The starting design is a 112-residue nanobody (VHH) that sits against the strands and adjoining loops of its target, a bacterial cold shock domain-containing protein.

Target sequence: MSERLTGLVRWFSPRRGYGFIQLPEGEDVFVHFSEIRGDGFKTLYEGEEVEFSVKDAPKGLQAVDVVRLNIYAPPYEPES

Starting binder sequence: EVQLVESGGGLVQAGGSLRLSCVASGIDVGTRTLAWYRQPPGNERDWVATITIKFALYADSVKGRFTVSRDNAKNTLYLQMNSLEPEDTATYYCWDQNTGIWGQGTLVTVSS

The two are predicted to dock like this:
């Protein structure tokens, strides 16, 4: 699926390399560290909002291309 | 600059209620993903609740007892805490996901 969803990280274990994302409907989505976009050590913090796609897998829904939403304010353009 | 200032903490007996406030400046509360976290004495920080522009979700331990909300006119995030238990004793922090900024925290102590 190419549709993007947002959810909140329920938990993530950097040691185990996986976790779950909570959706507003109460469905959890499995996330493996390899799907987390970015460089360096990949982790997610409980309660943060992420954007991702979902695919069906034998054991249930899995997150694809997980993006941590920007945790820094975007640069503001001055109004003229 | 962006600032978050929590207030409303205090000592309360088990079964009681408190409402925490987080007054924001430098950001618009109505357009942000904001959260409450708490740190019990001597323990790690725990997630409590997050409110986005679309929905709010809660940790299982507080679901049904706590409600997160916001008042855009006052640029304030609230946490209504009902049916408090001794396990809810912690310093409560608000957090803005876009900036990564935390407030200073407000202490809640629940006595049995």
């Amino acid at each position: 699926m190419s549709e993007r969803l947002t959810g909140l990280v329920r938990w993530f274990s950097p040691r185990r390399g996986y976790g779950f994302i909570q959706l507003p409907e109460g469905e959890d989505v499995f996330v493996h560290f390899s799907e987390i976009r970015g460089d360096g050590f990949k982790t997610l913090y409980e309660g943060e909002e992420v954007e991702f796609s979902v695919k069906d897998a034998p054991k249930g829904l899995q997150a694809v291309d997980v993006v941590r939403l920007n945790i820094y304010a975007p640069p503001y353009e001055p109004e003229s | 600059e962006v600032q978050l200032v929590e207030s409303g903490g205090g000592l309360v007996q088990a079964g009681g209620s408190l409402r925490l406030s987080c007054v924001a400046s430098g950001i618009d509360v109505g357009t942000r993903t904001l959260a409450w976290y708490r740190q019990p004495p001597g323990n790690e920080r725990d997630w409590v609740a997050t409110i986005t522009i679309k929905f709010a979700l809660y940790a299982d331990s507080v679901k049904g007892r706590f409600t997160v909300s916001r008042d855009n006119a006052k640029n304030t995030l609230y946490l209504q805490m009902n049916s408090l238990e001794p396990e809810d004793t912690a310093t409560y922090y608000c957090w803005d996901q876009n900036t990564g900024i935390w407030g200073q925290g407000t202490l809640v102590t629940v006595s049995s």

Numbering is sequential along each chain and follows no antibody scheme. All structures and binding outcomes here come from computation, and none has been measured.

The binder's CDR2 covers target Leu8 with Thr50, Phe55 and Leu57, and also reaches Gln22 and Pro24. An acidic stretch of the target, Glu46 to Glu49, meets Thr33 of CDR1, Thr50 and Thr52 of CDR2, Trp95 and Gln97 of CDR3, and framework Tyr37 and Trp47. Framework Asp60 forms a salt bridge with target Arg10. Each variant is built on, and compared with, the incumbent, the best design so far.

L57F replaces a CDR2 leucine that rests against target Leu8, Gln22 and Pro24. For this variant, the predicted strength of binding shrinks. No reliable pose emerges, so new contacts cannot be assigned. A rigid aromatic ring may fit poorly in the space that leucine fills.

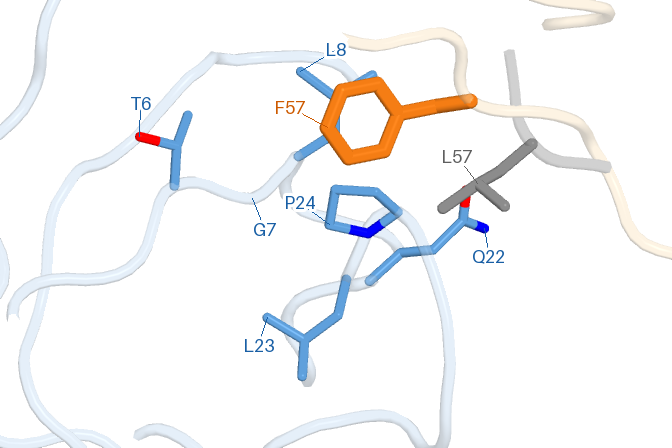
L57F, with the old side chain in gray, the new one in orange, and target residues including Leu8, Gln22 and Pro24 in blue. These views use one predicted model apiece and draw its polar contacts as dashes; the text counts only contacts that most of the models share.

I53K changes a CDR2 residue that has no stable contact with the target. As far as predicted binding goes, it is beneficial, and the variant becomes the incumbent. Lys53 makes no stable contact either, but the pose shifts. Binder Thr52 gains target Leu8, Lys54 gains Pro24, and Phe55 gains Gln22. Binder Tyr37 loses its hydrogen bond to the Glu46 backbone, Leu57 leaves Pro24, and Gln97 leaves Glu48. The benefit appears indirect, perhaps arising from a reseated CDR2 or from added positive charge near an acidic target.

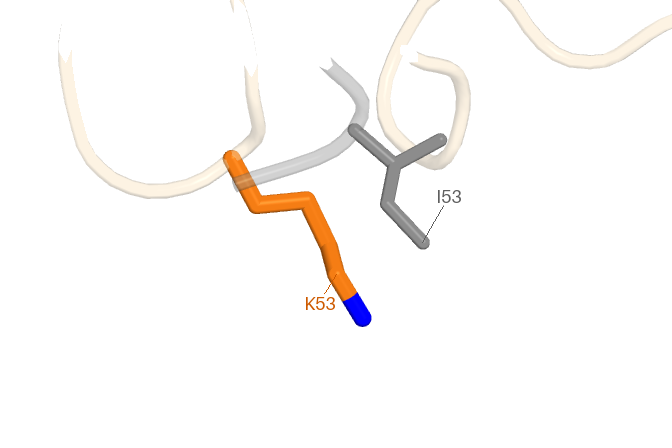
I53K, with no target residue near enough to be drawn.

T33V+F55I alters two binder positions. Thr33 touches and hydrogen-bonds to target Glu49, while Phe55 covers Leu8, Gln22, Leu23 and Pro24. If the pair is introduced, the computed verdict is severe impairment, and the complex cannot be placed with confidence. Valine lacks threonine's hydroxyl and isoleucine has less reach than phenylalanine, so either could be responsible.

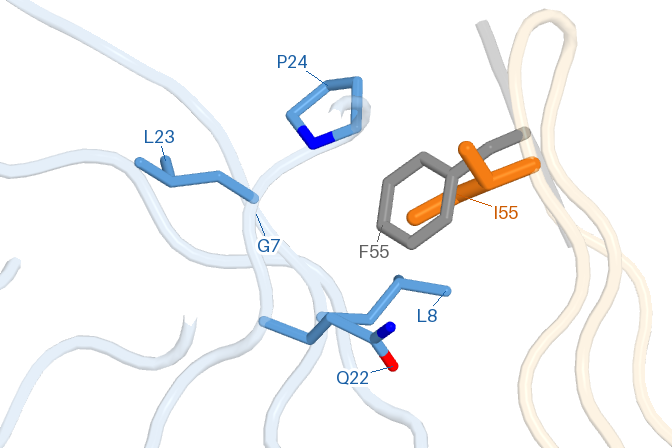
F55I beside target Gly7, Leu8, Gln22, Leu23 and Pro24.

G100T adds a side chain to a CDR3 glycine that only grazes target Tyr72. Predicted binding, given this mutation, drops. Thr100 brushes target Ala73, and the pose moves. Binder Tyr37 recovers its bond to Glu46 and Gln97 settles against Glu48 and Glu49, but the CDR2 contacts gained with I53K disappear. Glycine's small size or backbone freedom may be needed for the incumbent's pose.

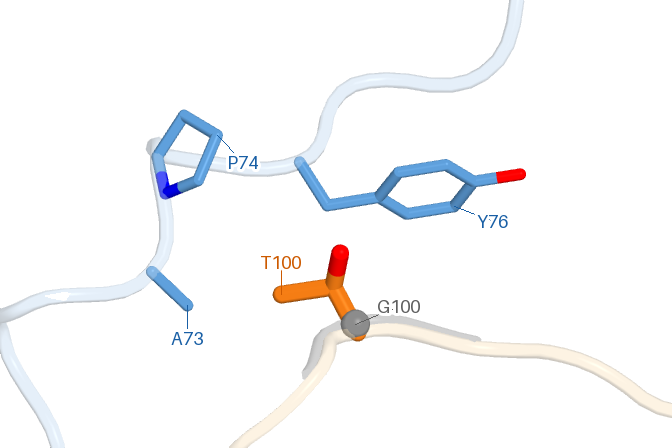
G100T near target Ala73, Pro74 and Tyr76, with the old binder superimposed on the new pose.

L57M returns to binder Leu57, which now lies against target Leu8, Arg10 and Gln22. Compared with the incumbent, it is predicted to roughly preserve affinity. Met57 keeps the same partners, suggesting that a flexible nonpolar chain can stand in for leucine. The incumbent retains Leu57.

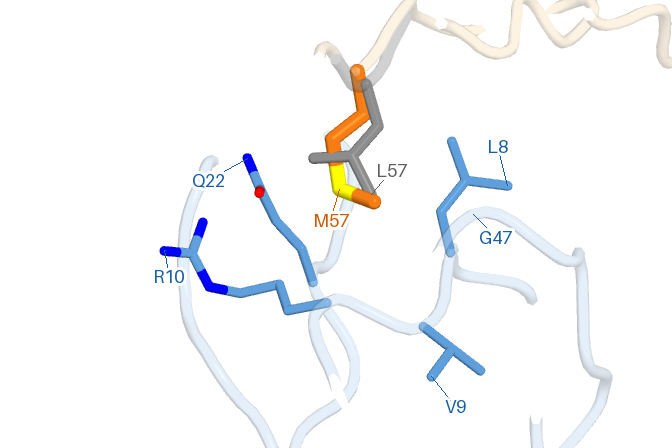
L57M among target Leu8, Val9, Arg10, Gln22 and Gly47.

G100R puts a long, positively charged side chain on the binder glycine that skims target Tyr72. For this variant, the modelled strength of binding shrinks sharply. Arg100 forms a salt bridge with target Glu48 but also approaches the like-charged Arg68. In the shifted pose, binder Thr33, Tyr37 and Trp47 gain contacts, while the CDR2 contacts that came with I53K are again lost. Repulsion may contribute, but neutral threonine disturbs the same contacts, which points to the loss of glycine as a shared cause.

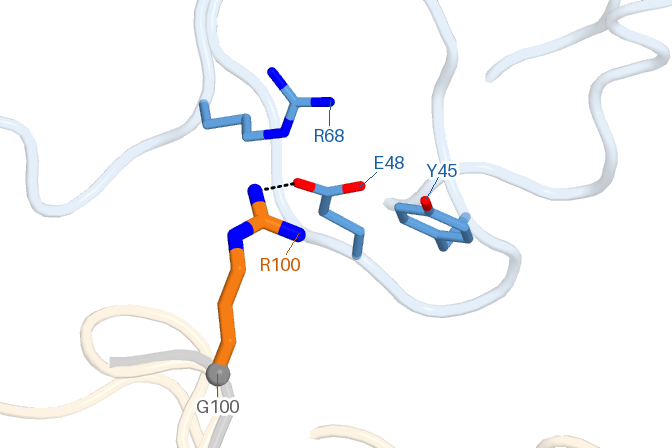
G100R near target Tyr45, Glu48 and Arg68, with the old binder superimposed on the new pose.

F55G+W95D removes two aromatic rings from the binder, that of Phe55 over target Leu8 and Gln22 to Pro24, and that of Trp95 in CDR3 against Asn70. Where predicted binding is concerned, the pair is highly detrimental, leaving no credible pose. Lost packing and a new negative charge near an acidic surface are both plausible causes, and this variant cannot separate them.

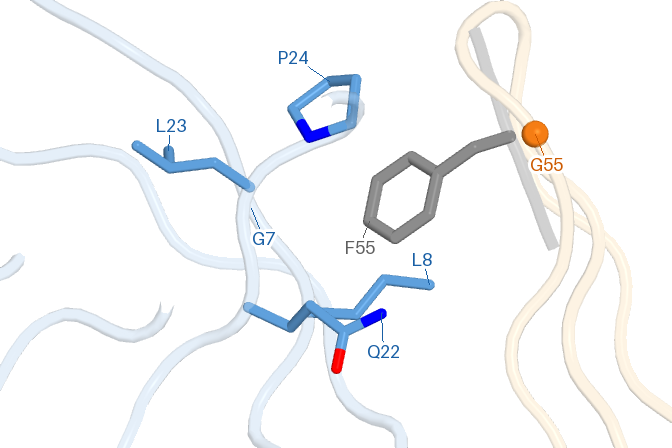
F55G with target Leu8 and Gln22 to Pro24, the variant overlaid on the earlier design's pose.

T33N exchanges the binder threonine that hydrogen-bonds to target Glu49 for another polar residue. The computed verdict is major impairment, with no dependable binding arrangement. Asparagine can also donate hydrogen bonds, so polarity alone seems insufficient. The position and shape of threonine's side chain probably matter.

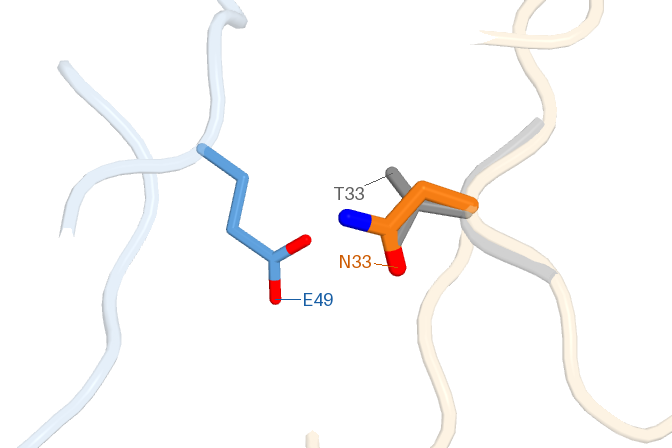
T33N and target Glu49, the variant overlaid on the earlier design's pose.

F55M replaces the binder ring that covers target Leu8, Gln22, Leu23 and Pro24. Predicted binding rises, and the variant becomes the incumbent, carrying I53K+F55M. Met55 keeps those partners and adds Gly7, while framework Arg45 picks up target Pro78. A long, flexible, nonpolar chain may follow this strand surface more closely than a flat ring does.

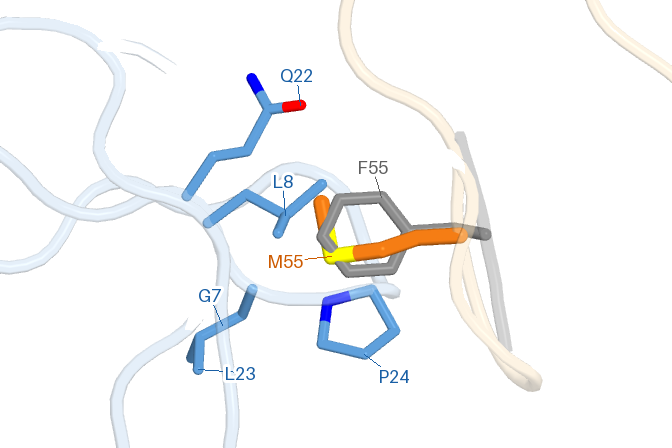
F55M against target Gly7, Leu8, Gln22, Leu23 and Pro24.

G30S changes a CDR1 glycine with no consistent target contact. Relative to the incumbent, it is expected to leave affinity about the same. Ser30 also stays clear of the target, and the contact between binder Arg45 and target Pro78 lapses at no evident cost. The mutation is not carried forward.

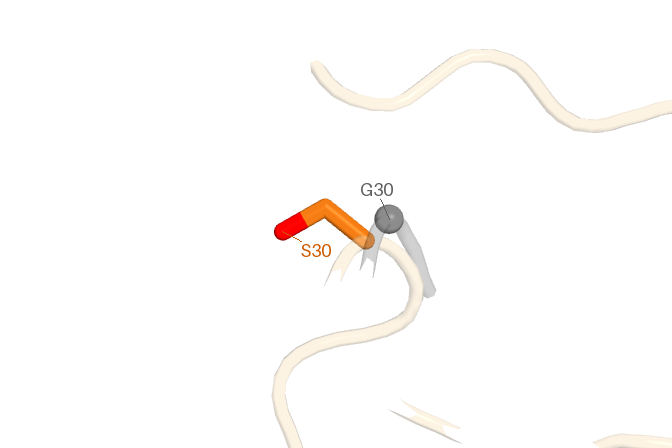
G30S, with no target residue within drawing range.

T33E+N98W replaces binder Thr33, the partner of target Glu49, and CDR3 Asn98, which lightly touches Tyr72. For this variant, the predicted strength of binding falls steeply, and its placement is unresolved. Glu33 would set one carboxylate against another, although the bulk of Trp98 could also be responsible.

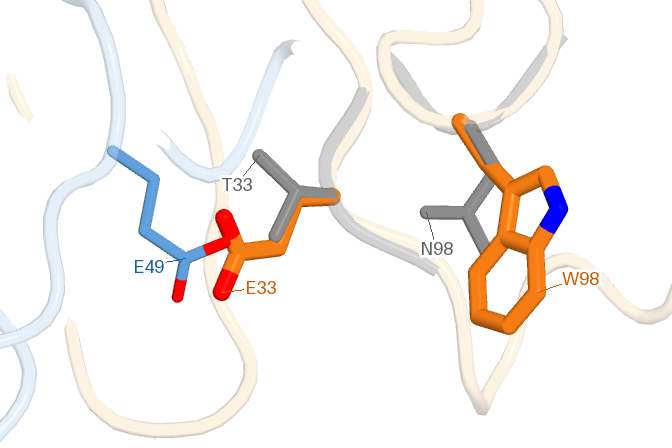
T33E+N98W with target Glu49, the variant overlaid on the earlier design's pose.

T33I tests the binder threonine facing target Glu49 on its own. In terms of modelled binding it is strongly detrimental, again yielding no trustworthy pose. Isoleucine keeps threonine's branching but is larger and has no hydroxyl. Together with T33N, this suggests that the site needs both a compact shape and a well-placed hydrogen-bond donor.

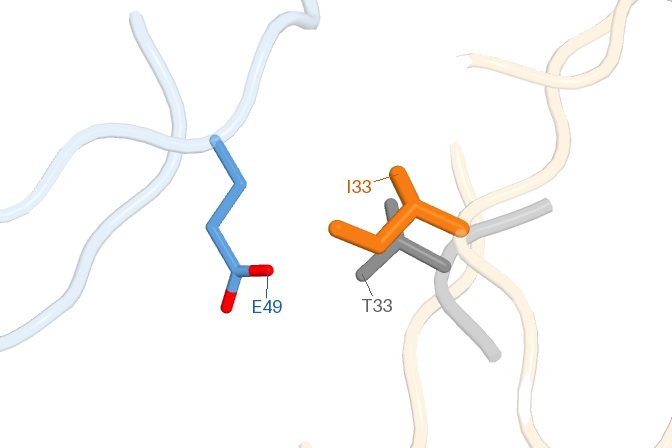
T33I next to target Glu49.

L57Q puts an amide in place of the binder leucine that meets target Leu8, Arg10 and Gln22. If it is introduced, the predicted result is substantial impairment. Gln57 still touches Leu8 and forms hydrogen bonds to the Leu8 backbone and to Gln22, but the Arg10 contact goes, as does that of binder Arg45 with Pro78. Since the similarly sized methionine is tolerated, the new bonds probably fail to repay the cost of shielding a polar group from water.

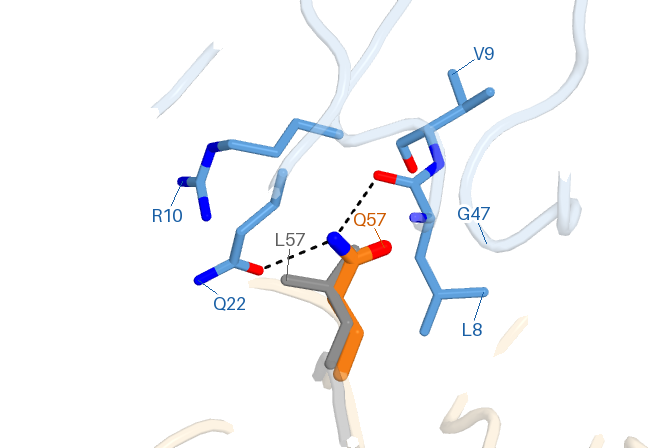
L57Q among target Leu8, Val9, Arg10, Gln22 and Gly47.

M55F+G100N restores phenylalanine where binder Met55 spans target Gly7, Leu8 and Gln22 to Pro24, and replaces the glycine at the edge of Tyr72. Computed binding, given both mutations, drops markedly. Phe55 lacks the Gln22 and Leu23 contacts, and Asn100 only skims Asn70 and Ala73 to Pro75. Binder Asp60 regains its salt bridge with Arg10, while Arg45 loses Pro78. Both mutations probably contribute, since the earlier single changes favor Met55 and Gly100.

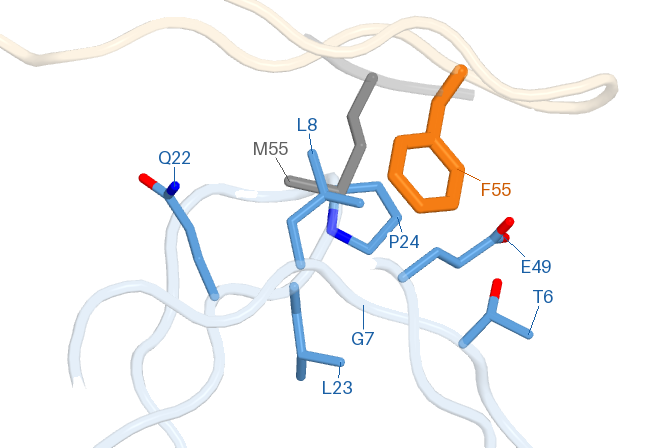
M55F with target residues including Gly7, Leu8, Gln22, Leu23 and Pro24.

A56T+W95Y changes CDR2 Ala56, in marginal contact with target Leu8, and CDR3 Trp95, which now leans on Asn70 and Pro75. Compared with the incumbent, the pair is predicted to enhance affinity, and both mutations are carried forward. Thr56 remains marginal, whereas Tyr95 keeps contact with Asn70 and adds a hydrogen bond to it. Binder Gln97 gains Glu48 and a bond to the Gly47 backbone, giving up Leu69 and a bond to Glu49, and Arg45 leaves Pro78. The tyrosine hydroxyl is a plausible source of the gain, but neither mutation is tested alone.

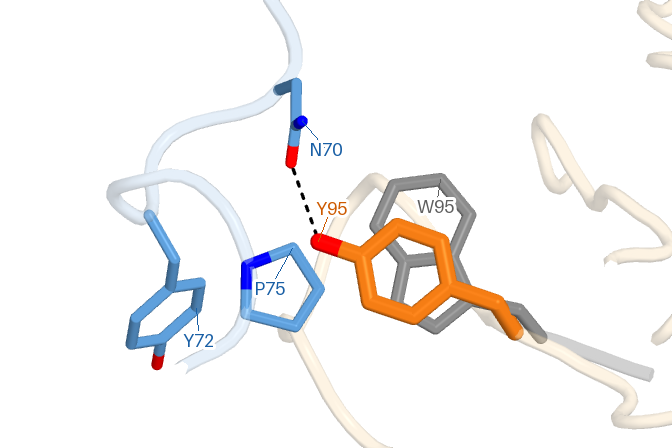
W95Y beside target Asn70, Tyr72 and Pro75.

K54L replaces the CDR2 lysine that lies against target Pro24. For this variant, the predicted strength of binding persists at about the same level. Leu54 also meets Pro24, so the contact probably relies on the hydrocarbon part of the side chain more than on its charge. The incumbent keeps Lys54.

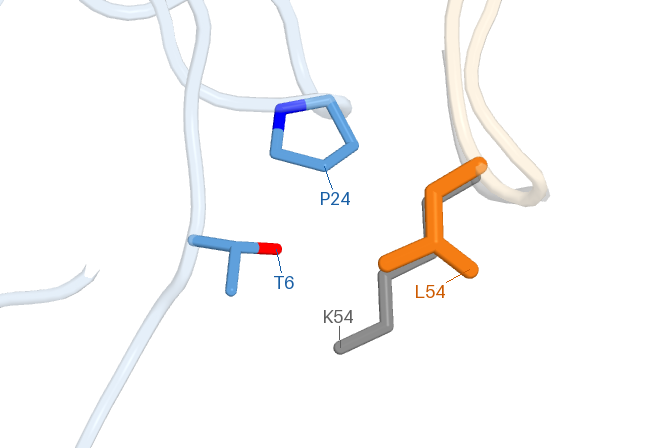
K54L near target Thr6 and Pro24.

Y95F+N98D removes the hydroxyl from binder Tyr95, which bonds to target Asn70, and places a charge at Asn98, which brushes Leu69 and Ile71. As far as computed binding goes, the pair is detrimental. Phe95 loses the bond and hardly reaches Asn70, Asp98 grazes Tyr72, and Met55 gains contact with Gly7. The result is consistent with a useful hydroxyl at position 95, though an extra negative charge near this acidic target could also explain it.

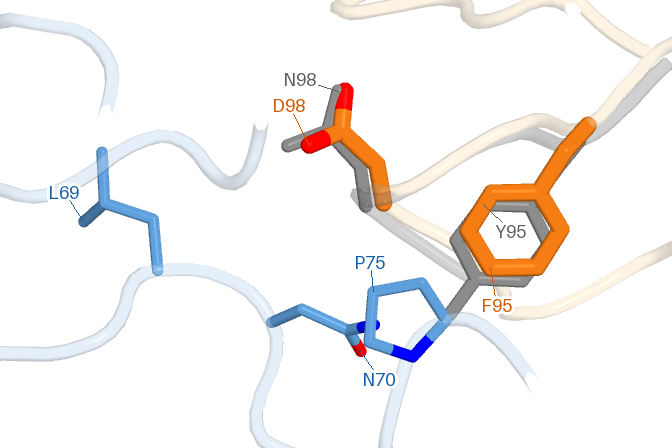
Y95F+N98D with target Leu69, Asn70 and Pro75.

Y95W+T99K puts tryptophan back in place of the binder tyrosine bonded to target Asn70, and changes CDR3 Thr99, which has no lasting target contact. The modelled verdict is impairment. Trp95 rests against Tyr72 instead of Asn70, and Lys99 just reaches Tyr72. Binder Arg45 gains Pro75, but Gln97 loses Glu48 and its bond to Gly47. This again suggests that Tyr95 helps seat CDR3, although an effect of Lys99 cannot be excluded.

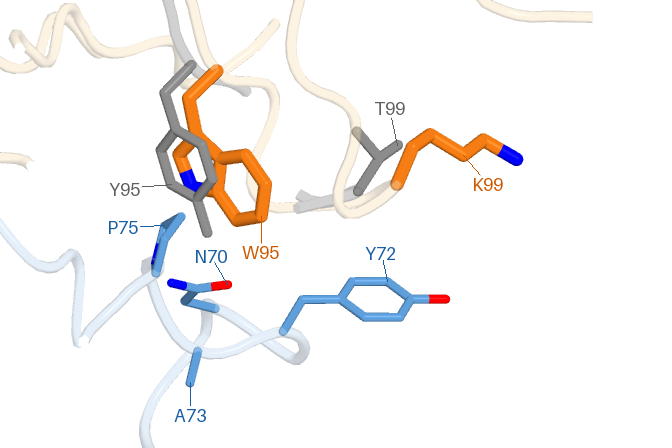
Y95W+T99K with target Asn70, Tyr72, Ala73 and Pro75.

The best design overall is I53K+F55M+A56T+W95Y. Its interface is modelled with confidence, and its predicted binding is far better than that of the starting design.

Final binder sequence: EVQLVESGGGLVQAGGSLRLSCVASGIDVGTRTLAWYRQPPGNERDWVATITKKMTLYADSVKGRFTVSRDNAKNTLYLQMNSLEPEDTATYYCYDQNTGIWGQGTLVTVSS

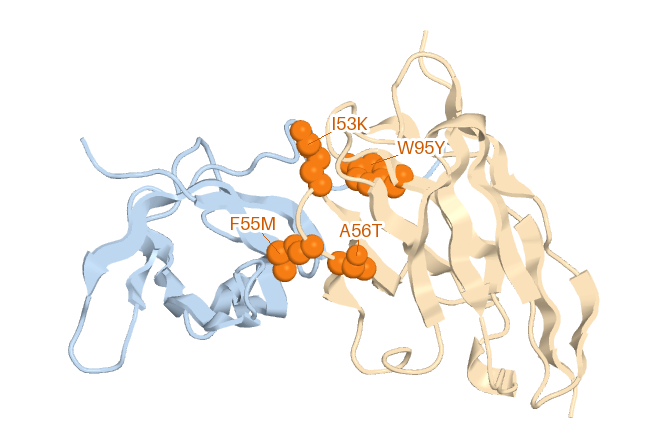
The whole final complex, with the target in pale blue, the binder in pale orange, and side chains that differ from the start as orange spheres.

For this target, the predictions favor flexible, nonpolar CDR2 side chains over the patch formed by Leu8 and Gln22 to Pro24. Methionine is preferred at binder position 55, leucine or methionine suits 57, and lysine or leucine serves at 54, with Thr50 and Thr52 also covering Leu8. Lys53 helps without a direct contact. Along the target's Glu46 to Glu49 stretch, the favored design uses uncharged hydrogen-bonding groups, with Thr33 bonded to Glu49 and Thr50 and Gln97 bonded to the backbone, alongside packing from Trp47. Tyrosine at 95, bonded to target Asn70, appears preferable to the other aromatics, although that evidence comes only from paired mutations.

The predictions argue against replacing Thr33, putting phenylalanine or glutamine at 57, or adding a side chain at Gly100. Every variant that adds an acidic residue also fares worse, though always in company with another mutation. A new hydrogen bond or salt bridge is not enough to improve predicted binding when it comes at the expense of CDR2's nonpolar fit.